The target is a 6-O-methylguanine DNA methyltransferase from the Bacteroidota/Chlorobiota group, a type of enzyme that repairs alkylated guanine in DNA. Its binding site spans helices and loops that mix arginines with aromatic residues.

Target sequence: MADSDFYRRVWAVVERIPAGCVATYGDIAEYLGRRSAARTVGWALNAAAGTAVPCHRVVNRNGVLTGKRFFETPTVMEERLRSEDVQFTGDDQVALDAHRWVPLDELPPPGTPLPLESVEDVPESGK

The starting design is a helical minibinder of 64 residues: NERKEEIKELYNIAAGTFRARSDEIMAYLEENGASEEYKEDVEDALEDLSGYIHEFFRELLAAQ

Predicted complex (target, then binder):
Amino acid sequence: MADSDFYRRVWAVVERIPAGCVATYGDIAEYLGRRSAARTVGWALNAAAGTAVPCHRVVNRNGVLTGKRFFETPTVMEERLRSEDVQFTGDDQVALDAHRWVPLDELPPPGTPLPLESVEDVPESGK
Amino acid sequence: NERKEEIKELYNIAAGTFRARSDEIMAYLEENGASEEYKEDVEDALEDLSGYIHEFFRELLAAQ
């Protein structure tokens, strides 16, 4: 899978995470067929800076907000999640058991095309 | 302006270099039998550092 195609697939999955839910980097990577690609999912989300993609809804395997510094301030990610009623079990750690959204459980079978909702206005990967 | 475009290019260079070194660090740990717990700690630290790099260039860009 080419990196630019993979990034767009990541964005399409993340766009579908409902408010009040979170997904993990690893679960997104697994749905897209690359279990070892969790870091690449992170890079794809960084490339979506300044778009409508809800990057704040993606956390690590332990529910930790490891991406918080890619937001305008380190507290923005937490503030957005709390405004969506996501519960926390500790500093920078969400209650995954209550809020976890797993793409394999929620989305069509892997390999099914997922349209990117804002595709015509979304910047190209690497910007 | 030209300064802002240069700063964006500098960020791309720094972030790309750091990504490559992060991949090498994780490969080293895997090849040398590091525990899953230790690998997780290193991954979290690398993500933090990546965030600091991004924050630095965002602040530099905003100062223009």

Helix 1 of the binder meets target R39 and W43, while helix 2 runs past target N60, R61, T66, R69 and F70. All structures and binding outcomes here are computed, not measured. Each variant is made from and compared with the baseline, the best design up to that point.

The first mutation, D23Y, replaces a helix 1 aspartate that forms a salt bridge with target R39. The variant ranks lower. It has no reliable placement on the target, so its contacts are unknown, but losing the charge pair is a likely cause.

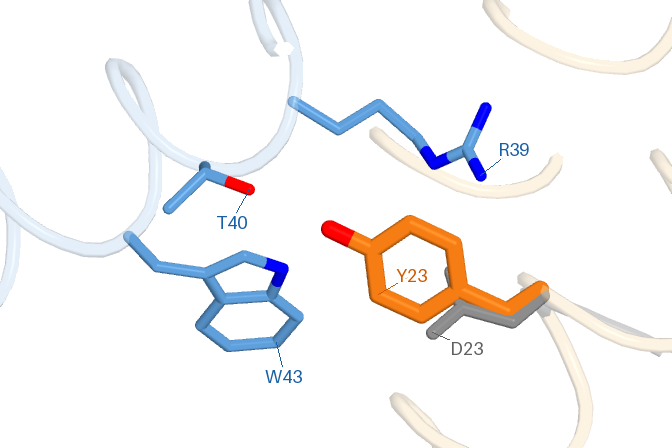
D23Y is overlaid on the baseline pose near target R39, T40 and W43, with the old side chain gray, the new one orange and target residues blue. Only one of the repeated predictions is pictured each time, with dashes for its possible hydrogen bonds; only those that persist from model to model count as bonds in the text.

D23L exchanges the same partner of target R39 for an aliphatic side chain. Predicted binding is weaker, and the pose is again uncertain. Leucine and tyrosine differ in shape but are both uncharged, which suggests that the acid matters.

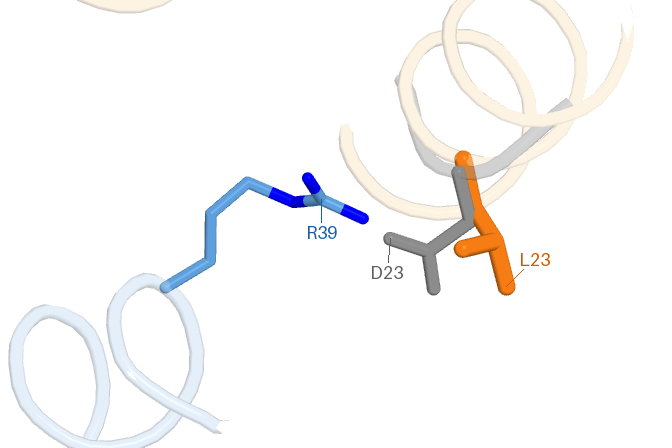
D23L is overlaid on the baseline pose beside target R39.

On helix 2, H54V changes a histidine that rests against target F70. This is predicted to weaken binding, and no dependable complex emerges. Valine may be too short to replace the ring contact, and its branching also suits a helix poorly.

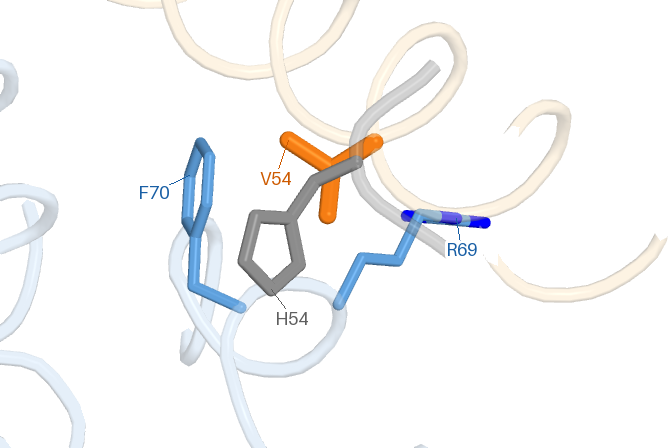
H54V is shown with target R69 and F70.

E47Y puts tyrosine in place of a helix 2 glutamate lying against target T66. The modelled interaction gets stronger, and E47Y enters the baseline. The tyrosine contacts target Y25, G42, W43, T66, G67 and F70 and hydrogen bonds to target N46. Its ring probably fills space left by the two glycines among aromatic neighbors, while its hydroxyl finds a polar partner.

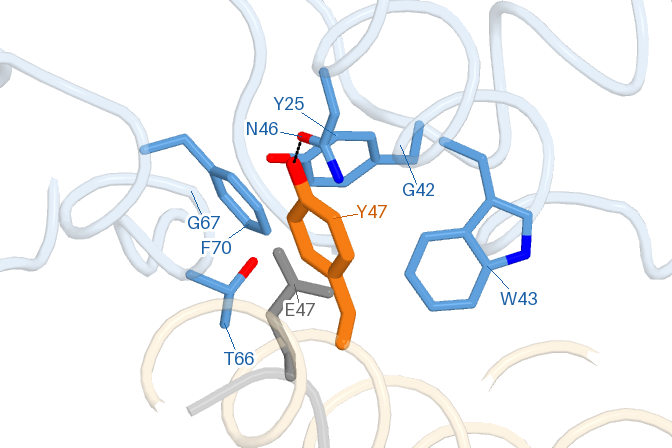
E47Y is shown among target Y25, G42, W43, N46, T66, G67 and F70.

One turn earlier in the helix, E43D shortens a glutamate that touches target R39 and forms a salt bridge with it. Predicted binding is much stronger, and the mutation is kept. The aspartate retains the bridge, nestles against target S36 through R39, and hydrogen bonds to the backbone of A37, A38 and R39. Binder E36 also pairs with target R35, and binder L46 and Y47 reach target R39. The shorter acid appears well placed to cap the start of a target helix, where free backbone NH groups favor a negative charge.

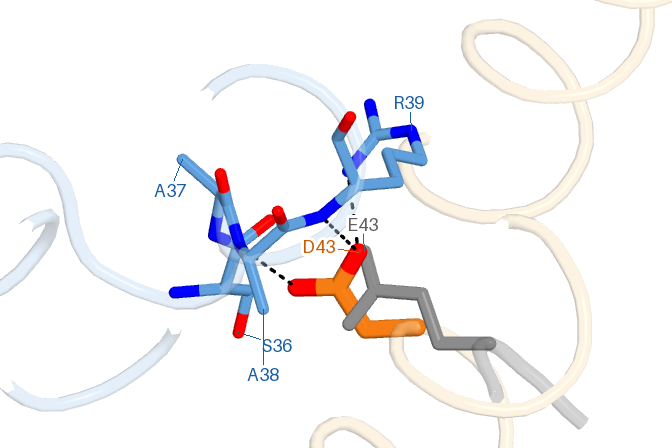
E43D is shown beside target S36, A37, A38 and R39.

Y47L replaces the tyrosine, with its broad packing and its hydrogen bond to target N46, by leucine. It ranks lower. Leucine reaches only target Y25, R39 and G42, and binder D48 loses a salt bridge with target R69. A smaller nonpolar group seems to fill just part of the pocket.

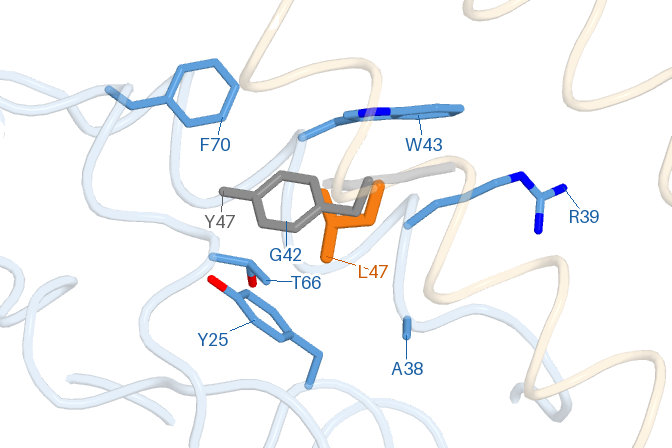
Y47L is shown with target residues including Y25, R39, G42 and W43.

Y47Q places a flexible amide in the same pocket, between target Y25, W43 and F70. The modelled interaction gets much weaker. Glutamine only grazes target Y25, R39 and T66, and although binder S50 gains contact with target W43, several other contacts go. Polarity without a broad packing surface is apparently a poorer substitute than leucine, and Y47 stays.

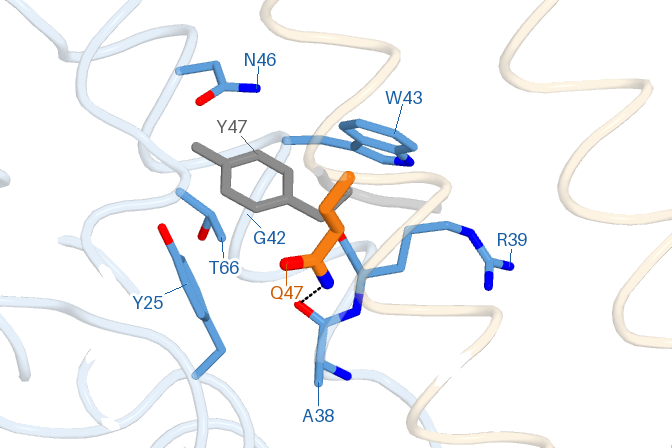
Y47Q is shown with target residues including Y25, R39, N46 and T66.

The next variant combines R19W, M26R and R58M. In the baseline, R19 lies against target W43, M26 against target R39, and R58 hydrogen bonds to the backbone of target R69 and F71. The combination ranks far lower. W19 contacts target R39 and W43, R26 only brushes target S36, and M58 has no lasting partner. A positive charge near target R39 could be unfavorable, but the three effects cannot be separated.

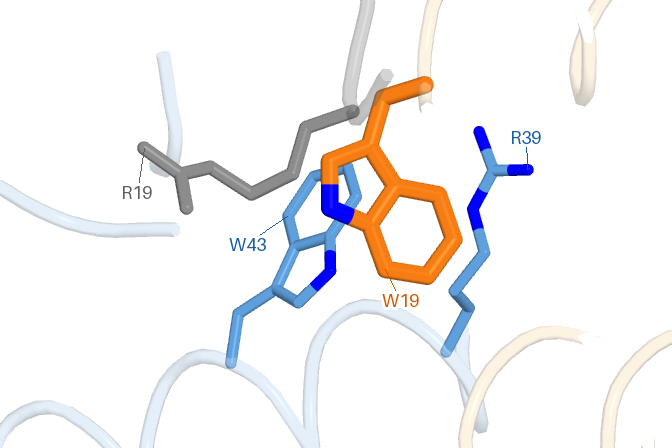
R19W is shown with target R39 and W43.

D23L now removes the salt bridge to target R39 from a baseline carrying Y47 and D43. Predicted binding is much weaker. Leucine makes no stable contact, and the losses extend to binder S22 on target W43 and the pair between binder E36 and target R35. The helix 2 contacts do not seem to make this acid dispensable.

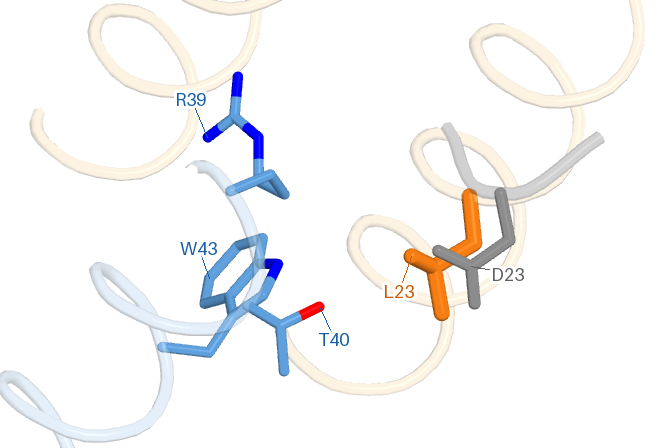
D23L is shown near target R39, T40 and W43.

R58S trims the helix 2 arginine that bonds to the backbone of target R69 and F71. The ranking is about the same, and the baseline keeps R58. Serine does not hold on to the target, so those bonds probably add little net benefit.

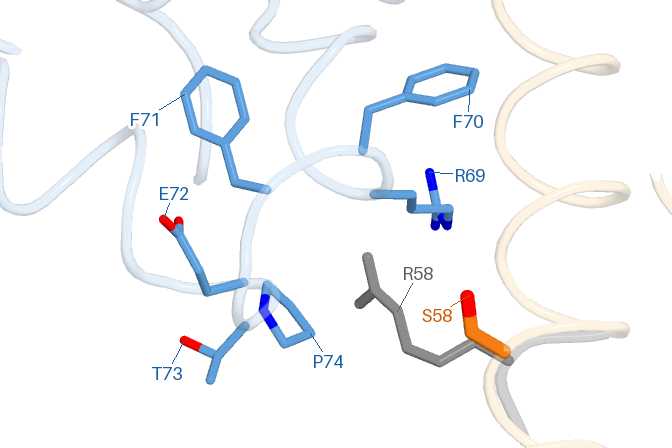
R58S is shown beside the target stretch from R69 to P74.

R19L changes only the helix 1 arginine resting on target W43. It is predicted to weaken binding greatly. Leucine still touches that tryptophan, but binder S22 shifts from target W43 to R39, M26 leaves target R39, and D43 leaves target S36. Helix 1 may sit differently, though these shifts do not clearly explain so large a drop.

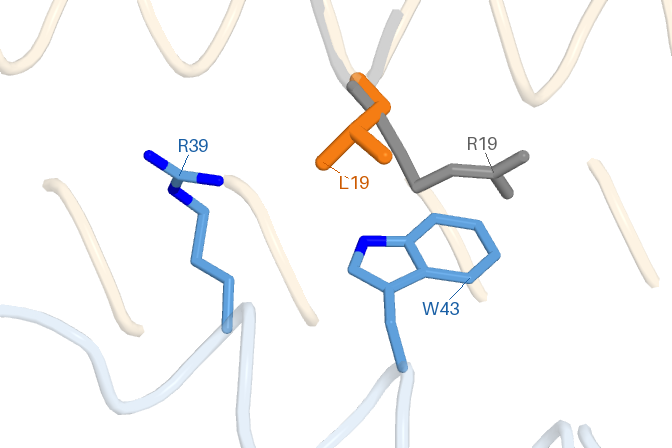
R19L is shown with target R39 and W43.

G51W adds a large ring where a helix 2 glycine just skims target R69 and F70. The variant ranks far lower and cannot be placed with confidence. The helix likely passes too close to the target here to admit tryptophan.

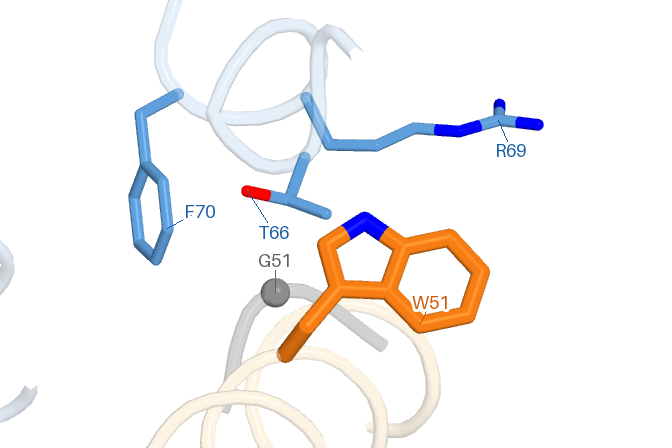
G51W is shown near target T66, R69 and F70.

R19Y, S50F and G51V come together. R19 rests on target W43, S50 lightly touches target W43 and F70, and G51 sits close to target R69 and F70. Predicted binding is much weaker, with no trustworthy pose. Crowding at position 51 would agree with G51W, but either of the other mutations could also be responsible.

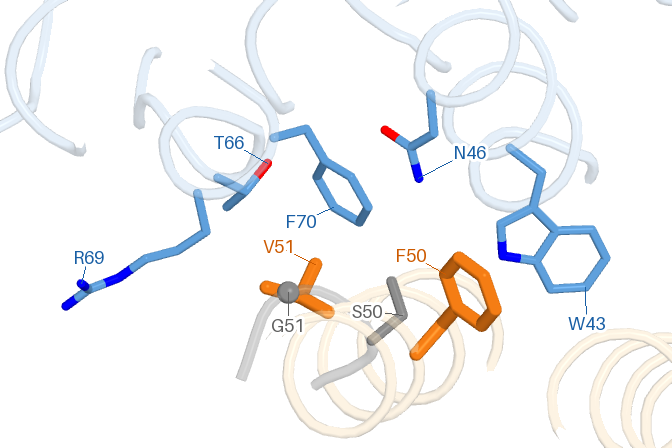
S50F and G51V are shown with target W43, N46, T66, R69 and F70.

M26W enlarges the helix 1 methionine that leans on target R39. Predicted binding is essentially unchanged, so M26 remains. Tryptophan covers target S36 and A37 as well as R39, and binder F18 reaches target W43, but binder D43 loses target S36 and binder S22 loses target W43. These and other gains and losses may cancel.

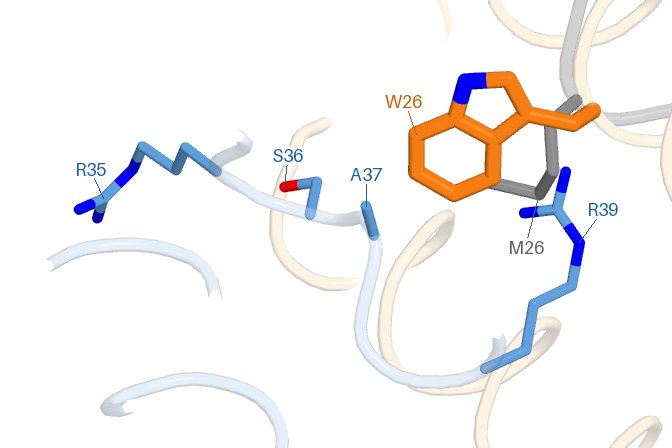
M26W is shown with target R35, S36, A37 and R39.

D44E lengthens a helix 2 aspartate that lies against target R61 in a salt bridge. The variant ranks higher and becomes the baseline. Glutamate contacts both target N60 and R61 and hydrogen bonds to the R61 backbone, while binder E40 stops packing against that arginine. The extra methylene probably lets the acid reach the loop backbone while staying near the positive charge.

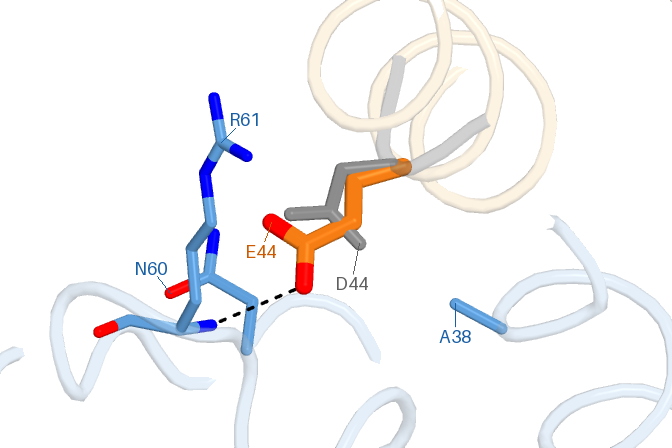
D44E is shown with target A38, N60 and R61.

A15M, R19I and D48E are made together. A15 has no persistent target contact, R19 lies on target W43, and D48 touches target T66. The modelled interaction gets stronger, and all three are carried forward. M15 still has no steady partner, I19 keeps target W43, and E48 adds a salt bridge with target R69. Binder F18 and S50 meet target W43 as S22 leaves it, while Y47 loses target T66 and H54 loses a backbone bond to target R69. The new bridge and the repacking are both plausible contributors, but neither is isolated, and R19L warns against assuming that any hydrophobic residue helps at 19.

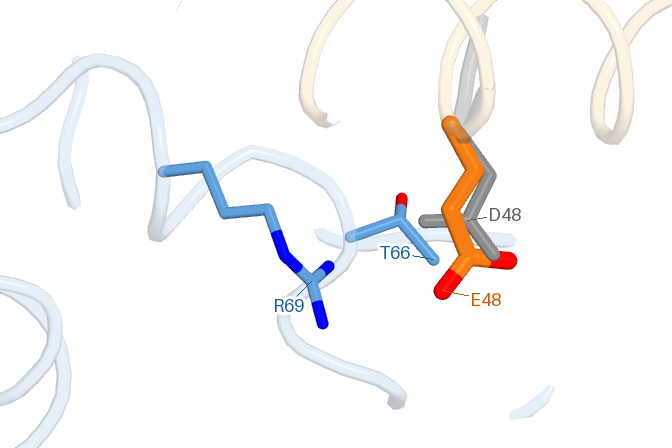
D48E is shown beside target T66 and R69.

D43N neutralizes the aspartate that bonds to the backbone of target A37, A38 and R39 and pairs with the R39 side chain. It ranks far lower. Asparagine hydrogen bonds to target S36 and R39, but loses the salt bridge and the backbone bonds to A37 and A38. Since its size is nearly the same, the missing charge and altered bonding are the likely causes.

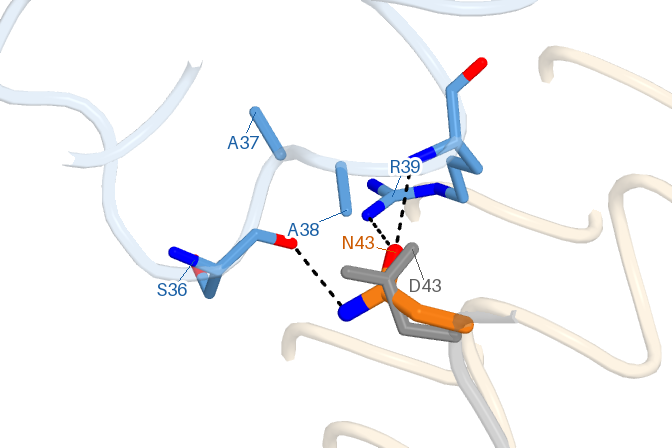
D43N is shown with target S36, A37, A38 and R39.

D43E returns the same aspartate, seated against target S36 through R39, to glutamate. Predicted binding is weaker, and D43 stays. Glutamate keeps the backbone bonds and salt bridge here, losing only the packing against target A38. The contacts explain little of the difference, though the longer chain may be harder to hold in a capping geometry.

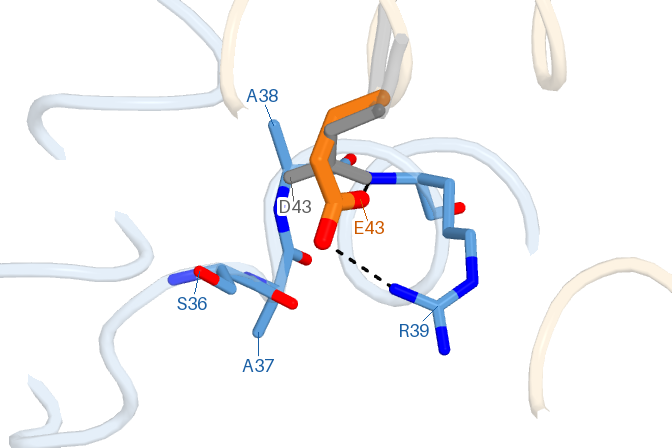
D43E is shown beside target S36 through R39.

N12S, D41W and H54Y span both helices. N12 has no regular target partner, D41 forms a salt bridge with target R61, and H54 rests on target F70. The variant ranks about level with the baseline and is not adopted. S12 remains unengaged, W41 trades the bridge for packing against target R61, and Y54 touches target R69 and F70. A ring at 54 may preserve what valine could not, although opposing effects could be hidden in the combination.

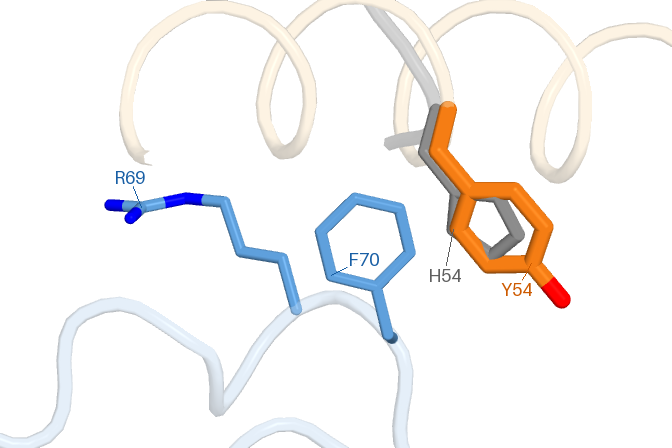
H54Y is shown with target R69 and F70.

The best design carries A15M, R19I, E43D, D44E, E47Y and D48E. It ranks far higher than the start, and its interface is predicted with confidence.

Final sequence: NERKEEIKELYNIAMGTFIARSDEIMAYLEENGASEEYKEDVDEALYELSGYIHEFFRELLAAQ

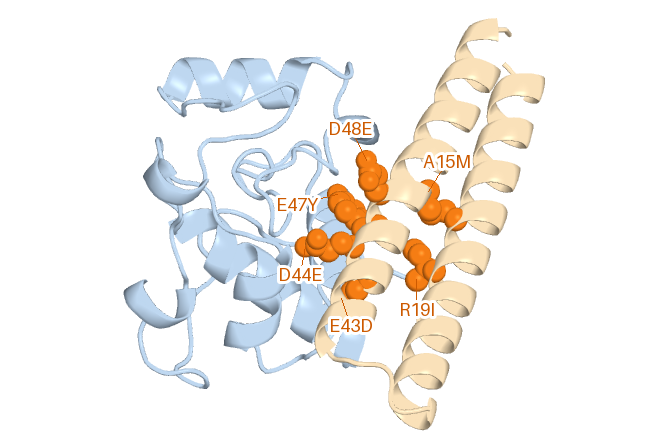
The final complex is shown with the target pale blue, the binder pale orange and side chains that differ from the start as orange spheres.

The predictions favor a binder anchored by two residues on helix 2. Position 43 does best with aspartate, which meets the backbone of target A37 to R39 and pairs with R39; glutamate ranks lower and asparagine far lower. Position 47 does best with tyrosine, which fills the space among target Y25, G42, W43 and F70 and bonds to target N46.

Around these anchors, the predictions favor acids facing the target's arginines: binder D23 for R39, E44 for R61, and, on less direct evidence, E48 and E55 for R69. Binder F18, I19 and S50 cover target W43, though isoleucine is supported only in combination and leucine at 19 fares poorly. A ring at binder position 54 appears to suit target F70, while positions 26 and 58 tolerate tryptophan and serine respectively. The changes to avoid are removing the charge at binder position 23 or 43, replacing the ring at 47 or 54 with a smaller side chain, and adding bulk at G51.